Heavy- and light-chain contacts on a glyoxylase-like metal-dependent hydrolase

The surface this antibody covers is a mixed one, built from helices and the loops beside them. Greasy and aromatic side chains sit next to asparagines and two acidic residues, so a binder here must offer both bulk and positive charge. The target is a glyoxylase-like metal-dependent hydrolase of the beta-lactamase superfamily II, from Actinomycetes, and the binder is an antibody Fv.

Target sequence: MLHVASLDLVVAGDVIYNDVHQFLREAQGDGINAWLRAIDAVESLRPRLVVAGHKNKVLDDDARRTIRETREYLTTAATMLAEQTTALDFFNAMLQRFPDRLNPGALWGGATALYA
Starting Fv, heavy then light chain: VH: EVQLQESGPSLVKPSQTLSLTCSVTGDSINKGFRSWIRKFPGNKLEYMGYIPDEEVIYYHPSLKSRISITRDTSKNQHYLQLSSVTTEDTATYYCANFNLSYWGEGTLVTVSA VL: DIVLTQSPATLSVTPGDSVSLSCRASQSVRKYLHWYQQKSHESPRLLIKYASRLESGIPSRFSGSGSGTDFTLSINSVETEDFGMYFCQQSREFPLTFGGGTKLEIK

In silico complex, binder last:
């Protein structure tokens, strides 16, 4: 994570996503909570801009929106993990909730890992 | 706009290997993992399998001993190989993304002696 | 495997008519049912995802409904460009399967 204080900018790498399905392969066990704590660390720097590791190039880099959306995806995934019994059910539930994010292949890769 | 294009031979002899290429143009890589589907005479569609951006590959159980799906990310291409073909493999072959929202134009492959 | 049964096999209509196409699943697919159109000499095009969500760029005269085992694709005021084949497809479990199709043709 790189903080450019003079620009109110954080280069967040894969901690923050921008309109792209998040790669949940590493989210097993406490992985979602660890990711949420990493998001909190980015937010604590109070950036105006966040450059995500994966982004929809036609959207802005607004920190408030990208932080909120990255967190929302993870909390939704946590709920779906508790409710859904198969990787495909999880994939469908997440895609139904987030139908327009880019790269649904990342979601599927994560689903197969989480339900392995 | 994303465009998917299948290419390969239109005629294959029984017992040979059917090899097809799916080329992608205009694609955002973020939408880009590939499925293969075929349409038999009589309008029956069969989902053959996929390769995502990640390492997990799915093959239809009836094809798994004969099918290989691979990719070359430097060329933005995906490949289908189906070995030991018979006349029952005559179909129009399509590539598409995983959730089947973008389909290629399709290519008819005839298996005939 | 989940079998999807579409009916009728053929539906003959005049432009301007409103129609409904049926897809029935051999077991519940929840809402994980999708509809495709395929015109002559074209590839399939996604119309409706997750039973009722209209795909971007698809005219609003198309709509979908249903859950579980019974699903309907509706076309309000058929236009001449709508003639062709319609397929349902389920993503509830592998193998992913398609219905046998309904042909929408001009009367």

Numbering simply runs along each chain and follows no antibody scheme. The heavy chain leans on target W108 through Y50 and F98, with F98 also against target F91; N30 meets target N103 and F33 meets target G105. On the light chain, R30 and R92 form salt bridges with target D89, and K49 forms one with target D100. Y32, Y50 and S91 gather around target N92, R53 rests on target P99, and F94 lies against target L88 and W108. Both the structures and the rankings below are computed, not measured; no binding has been tested here.

Trial 1. The swaps are heavy-chain D53S, in CDR-H2, and light-chain F94V, in CDR-L3. D53 has no steady contact with the target, while F94 lies against target L88 and W108. The variant ranks lower than the starting design, which stays the best design so far. Neither new side chain is placed with confidence. Valine's much smaller side chain may fill the space beside L88 and W108 poorly, though the two swaps are not separated.

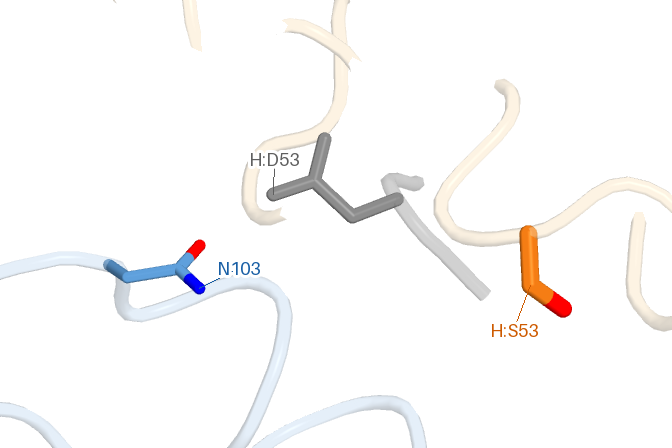
Heavy-chain D53S near target N103, with the old side chain in gray, the new one in orange and the target in blue, the variant laid onto the earlier design's pose. The close-ups each come from a single predicted structure, whose polar contacts are dashed; the text goes by what most predictions agree on, which may be fewer bonds.

Trial 2. Heavy-chain F33L, in CDR-H1, joins heavy-chain Y50M, in CDR-H2. F33 rests on target G105; Y50 both lies against target W108 and hydrogen-bonds to it. The pair ranks level with the best design so far, and is not carried forward. L33 now reaches W108 as well as G105, and M50 keeps its contact with W108 but loses the hydrogen bond. Light-chain R30 also loses its salt bridge with target D89. Plausibly, the added greasy contact offsets the lost polar ones.

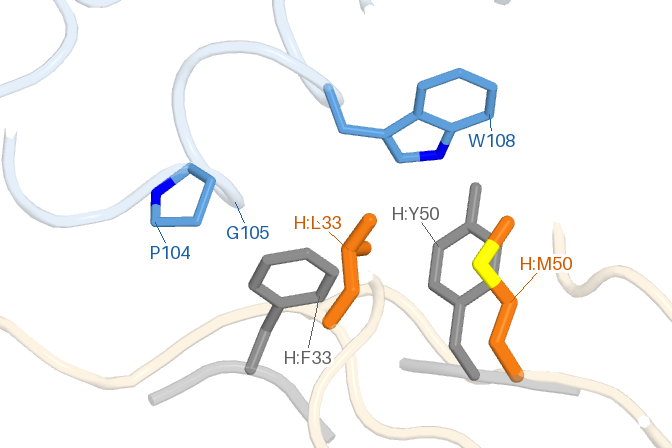
Heavy-chain F33L and Y50M beside target P104, G105 and W108.

Trial 3. Heavy-chain N99D, in CDR-H3, is paired with light-chain Y32K, in CDR-L1. N99 makes only a marginal contact with target L95, whereas Y32 sets its ring against target N92. The modelled interface deteriorates badly, and the swaps are dropped. Neither D99 nor K32 has a position that can be trusted. Loss of the aromatic ring at light-chain 32 is a likely contributor, but the new acid at heavy-chain 99 cannot be ruled out.

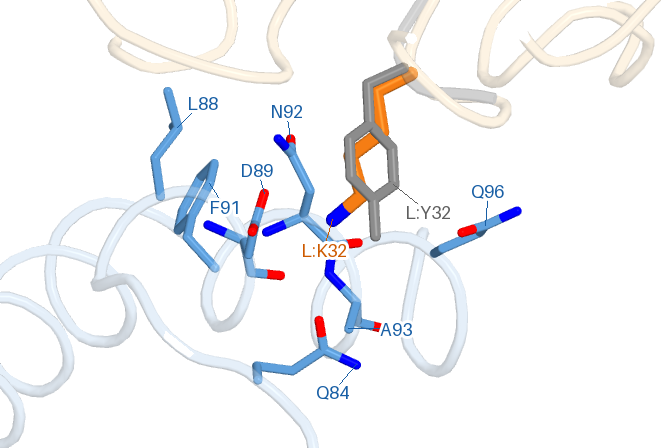
Light-chain Y32K near target L88, D89, N92 and Q96, the variant laid onto the earlier design's pose.

Trial 4. Two heavy-chain swaps are made, K31L in CDR-H1 and N99T in CDR-H3. K31 has no steady partner on the target, and N99 still only grazes target L95. The variant is predicted to bind more tightly, so L31 and T99 are carried forward. L31 finds no steady contact either, but T99 settles against target F91 and P104. Threonine's methyl group probably suits these greasy neighbors better than asparagine's amide does, though the trial does not isolate it.

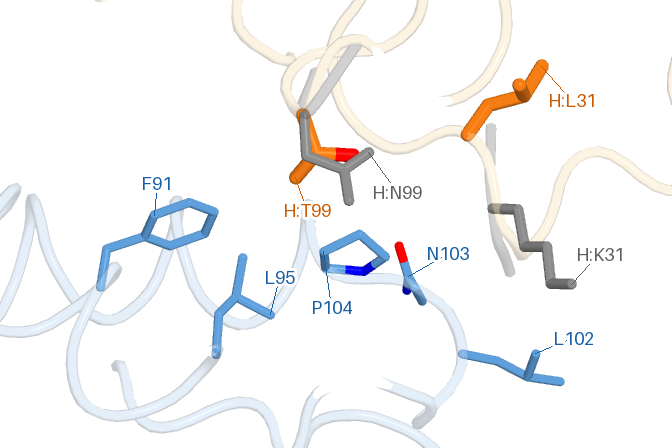
Heavy-chain N99T and K31L near target F91, L95, L102, N103 and P104.

Trial 5. Three swaps come together: heavy-chain T99L, in CDR-H3, and light-chain R30Q and Y32L, both in CDR-L1. T99 touches target F91 and P104; R30 hydrogen-bonds to target Q84 and forms a salt bridge with target D89; Y32 rests on target N92. The modelled interaction gets far weaker, and none of the three is kept. No new side chain is confidently placed. The set removes both a positive charge facing an acid and an aromatic ring, either of which may matter.

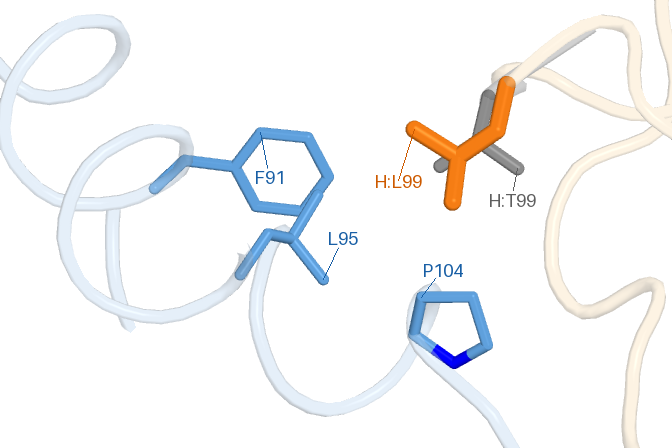
Heavy-chain T99L near target F91, L95 and P104.

Trial 6. Both swaps fall in CDR-L2 of the light chain: Y50E and R53W. Y50 hydrogen-bonds to target N92 and lies against N92, L95 and Q96, while R53 rests on target P99 and forms a salt bridge with target D100. This variant is predicted to bind much more weakly, and the earlier residues stay. The model gives no dependable position for E50 or W53. Together the swaps remove a positive charge facing an acid and add a negative one, a likely mismatch.

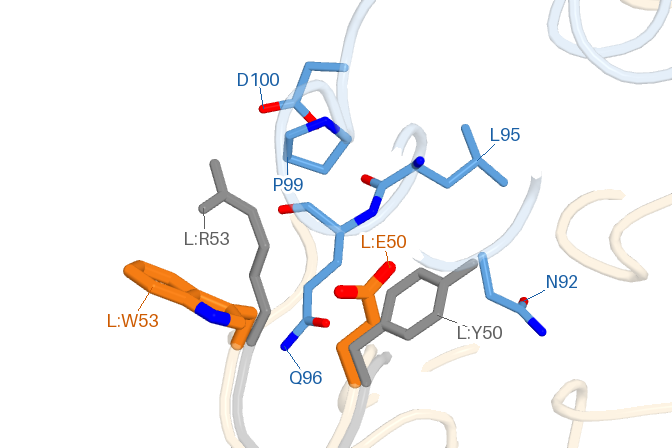
Light-chain Y50E and R53W near target N92, L95, Q96, P99 and D100, the variant laid onto the earlier design's pose.

Trial 7. Heavy-chain N30G, in CDR-H1, is tried with light-chain R53K, in CDR-L2. N30 now lies against target L102, and R53 contacts target P99 and pairs with target D100. The ranking hardly moves, and the best design so far is unchanged. G30 has only a slight touch on target N103. K53 gives up P99 but holds its salt bridge with D100, which fits the idea that a positive charge is the useful feature there.

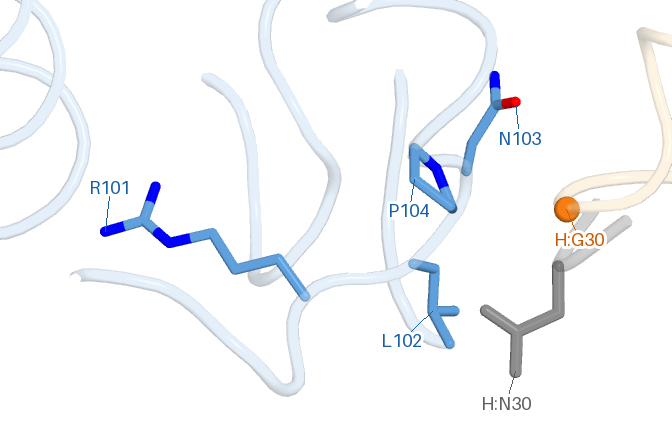
Heavy-chain N30G near target R101, L102, N103 and P104.

Trial 8. The swaps are heavy-chain I29L, in CDR-H1, heavy-chain Y50F, in CDR-H2, and light-chain K49I, in the framework. I29 rests on target N103; Y50 contacts target W108 and hydrogen-bonds to it; the side chain of K49 hydrogen-bonds to the backbone of target P99 and forms a salt bridge with target D100. The variant ranks higher, and all three swaps are carried forward. L29 keeps its contact with N103 and adds a backbone-to-backbone hydrogen bond, F50 stays against W108, and I49 merely brushes P99. On balance polar contacts are lost, so the contacts do not explain the gain.

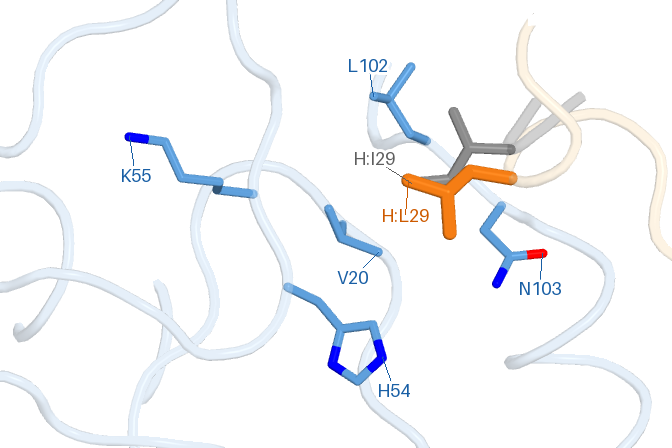
Heavy-chain I29L near target V20, H54, K55, L102 and N103.

Trial 9. Heavy-chain R34W, in CDR-H1, accompanies light-chain I49R, in the framework. R34 has no steady contact with the target, and I49 has just its faint touch on target P99. The modelled interface improves, and W34 and R49 join the best design so far. W34 still meets nothing steadily. R49 rests on P99, hydrogen-bonds through its side chain to the P99 backbone, and forms a salt bridge with target D100. Heavy-chain E55 also gains contacts with target G109 and T112. Arginine's positive charge suits the acid at D100, although W34 may contribute too.

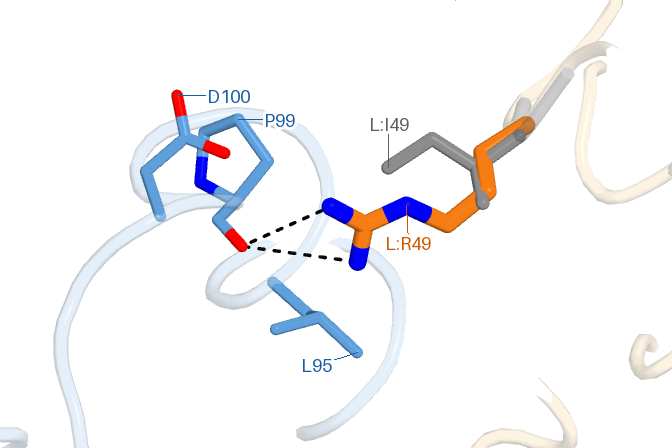
Light-chain I49R near target L95, P99 and D100.

Trial 10. Light-chain S91A and R92S sit side by side in CDR-L3. S91 hydrogen-bonds to target N92 through both its backbone and its side chain, and R92 forms a salt bridge with target D89. The pair is predicted to impair binding and is left out. A91 retains the backbone hydrogen bond alone, and S92 makes only slight contacts with L88, D89 and N92. On the heavy chain, L29 gains target L102, but N30 loses it and E55 loses G109 and T112. Losing the charge opposite D89 is a reasonable suspect.

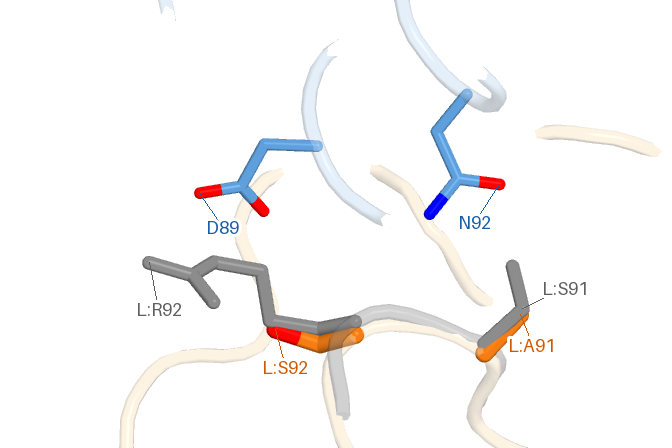
Light-chain S91A and R92S near target D89 and N92.

Trial 11. Light-chain Y50F, in CDR-L2, is combined with light-chain F94L, in CDR-L3. Y50 hydrogen-bonds to target N92 and lies against N92, L95 and Q96; F94 lies against target L88 and W108. The result is a virtual tie, so neither swap is carried forward. F50 keeps L95 and Q96 but loses N92, while L94 retains only a light touch on L88. Enough greasy surface may remain to make up for what is lost.

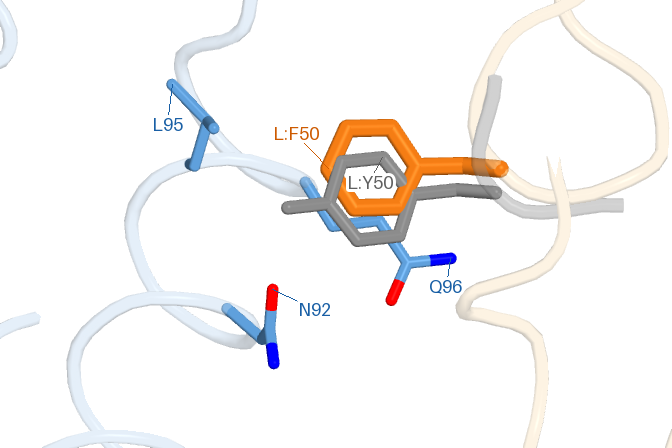
Light-chain Y50F near target N92, L95 and Q96.

Trial 12. Heavy-chain F50L, in CDR-H2, is tried with light-chain Y50P, in CDR-L2. Heavy-chain F50 rests on target W108, and light-chain Y50 makes the same contacts with target N92, L95 and Q96 as before. The variant ranks far lower and is rejected. L50 scarcely meets W108, and P50 keeps only Q96. Elsewhere, heavy-chain N30 loses target L102, E55 loses T112, and light-chain R49 loses its hydrogen bond to the P99 backbone. Both new side chains are smaller and lack an aromatic ring, which probably leaves the two sites underfilled.

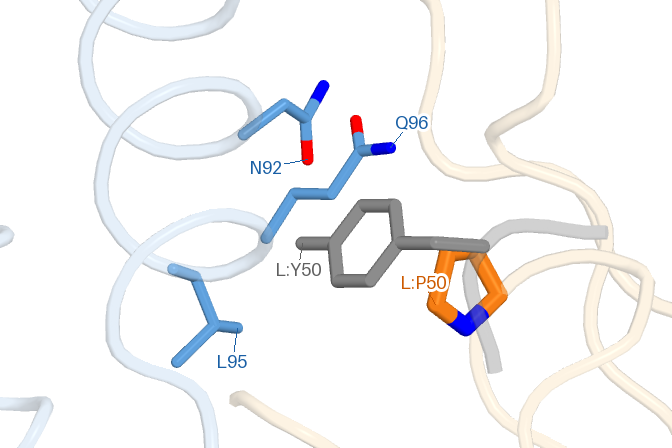
Light-chain Y50P near target N92, L95 and Q96.

Trial 13. Heavy-chain N30M, in CDR-H1, is paired with light-chain E93V, in CDR-L3. N30 lies against target L102 and shares a backbone-to-backbone hydrogen bond with target N103; E93 just grazes target L88. The modelled interaction gets weaker, and both swaps are discarded. M30 has only a slight touch on N103, and V93 grazes L88 as E93 did. Heavy-chain E55 loses G109, and light-chain R49 loses its salt bridge with target D100. Methionine's bulk may disturb the loop, since glycine at position 30 also gave up L102 without a predicted cost.

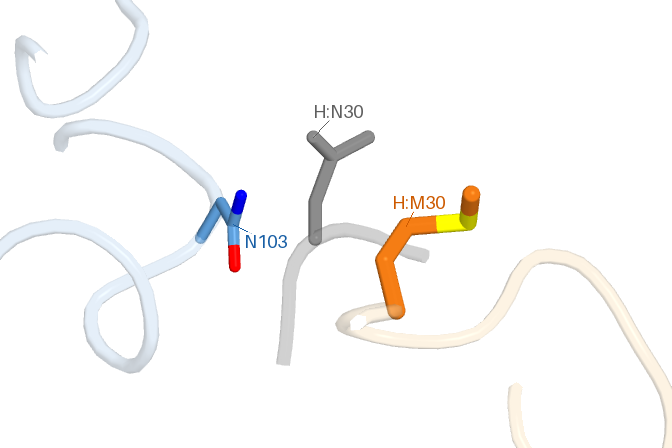
Heavy-chain N30M near target N103, the old binder laid onto the new pose.

Trial 14. Two light-chain swaps are made, K31Y in CDR-L1 and Y50F in CDR-L2. K31 makes marginal contact with target Q96, and Y50 has its hydrogen bond to target N92 and its contacts with N92, L95 and Q96. Predicted binding is essentially unchanged, and the best design so far stands. Y31 touches Q96 as lightly as K31 did; F50 again keeps L95 and Q96 without N92. The ring at light-chain 50 seems to matter more than its hydroxyl.

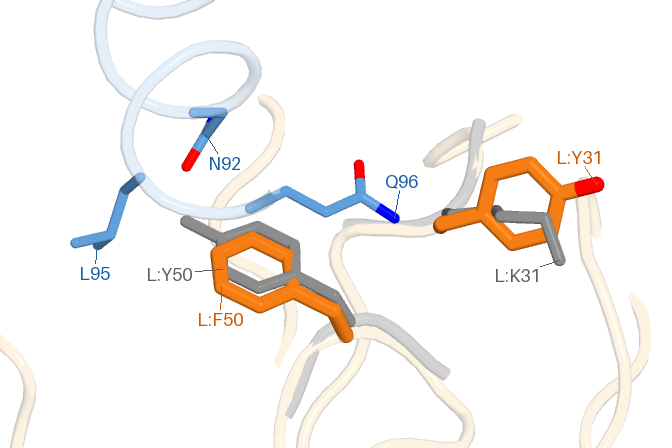
Light-chain Y50F and K31Y near target N92, L95 and Q96.

Trial 15. The swaps are heavy-chain L29Q, in CDR-H1, heavy-chain E54Q, in CDR-H2, and light-chain R92T, in CDR-L3. L29 and E54 only graze target N103 and R25, respectively, while R92 holds its salt bridge with target D89. The modelled interface deteriorates, and the swaps are not kept. Q29 touches N103 no more firmly, Q54 has no steady contact, and T92 makes slight contacts with L88, D89 and N92. Loss of positive charge facing D89 is again the likeliest cause, though not an isolated one.

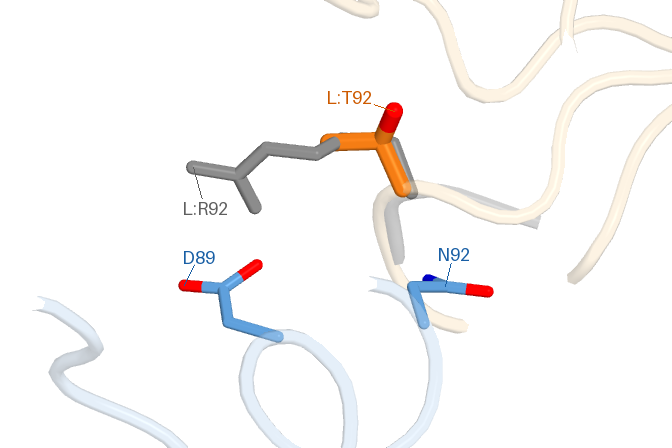
Light-chain R92T near target D89 and N92.

The best design overall is the one reached in trial 9. It differs from the start by heavy-chain I29L, K31L, R34W, Y50F and N99T and light-chain K49R, and it ranks far higher.

Final Fv, heavy then light chain: VH: EVQLQESGPSLVKPSQTLSLTCSVTGDSLNLGFWSWIRKFPGNKLEYMGFIPDEEVIYYHPSLKSRISITRDTSKNQHYLQLSSVTTEDTATYYCANFTLSYWGEGTLVTVSA VL: DIVLTQSPATLSVTPGDSVSLSCRASQSVRKYLHWYQQKSHESPRLLIRYASRLESGIPSRFSGSGSGTDFTLSINSVETEDFGMYFCQQSREFPLTFGGGTKLEIK

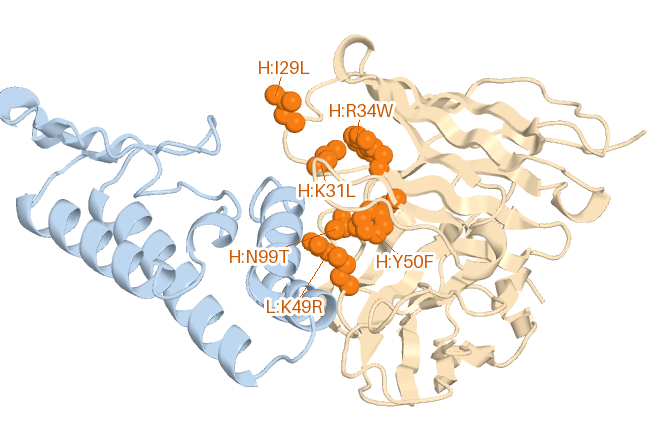
The whole final complex, with the target in pale blue, the binder in pale orange and the side chains that differ from the start as orange spheres.

What this target wants, as far as the predictions go, is positive charge over its acids and well-filled greasy contacts between them. Opposite D89, they favor arginine at light-chain 92: serine and threonine both rank lower, each in company. Arginine at light-chain 30 faces the same acid, but the evidence is mixed, since its salt bridge vanished in trial 2 without a predicted penalty. Opposite D100, arginine or lysine serves at light-chain 53, and arginine looks suitable at light-chain 49, although isoleucine there was also part of an improvement.

Around W108, heavy-chain 50 needs a side chain that keeps firm contact; tyrosine, phenylalanine and methionine all do, while leucine falls short. Light-chain 50 favors an aromatic ring against L95 and Q96, with or without the hydroxyl. Light-chain 32 favors tyrosine beside N92, and light-chain 94 tolerates leucine better than valine. At heavy-chain 99, threonine looks better than aspartate or leucine, and at heavy-chain 30, asparagine or glycine looks safer than methionine. Heavy-chain F98 and E55, the latter in a salt bridge with target R25 in the final model, were never varied, so their importance is untested.

The predictions advise against placing acids near D89 and D100, removing the arginine at light-chain 92, or shrinking the side chains at both positions 50. Most of these swaps were tried in combination, so each lesson is a lead to test singly, not a settled rule.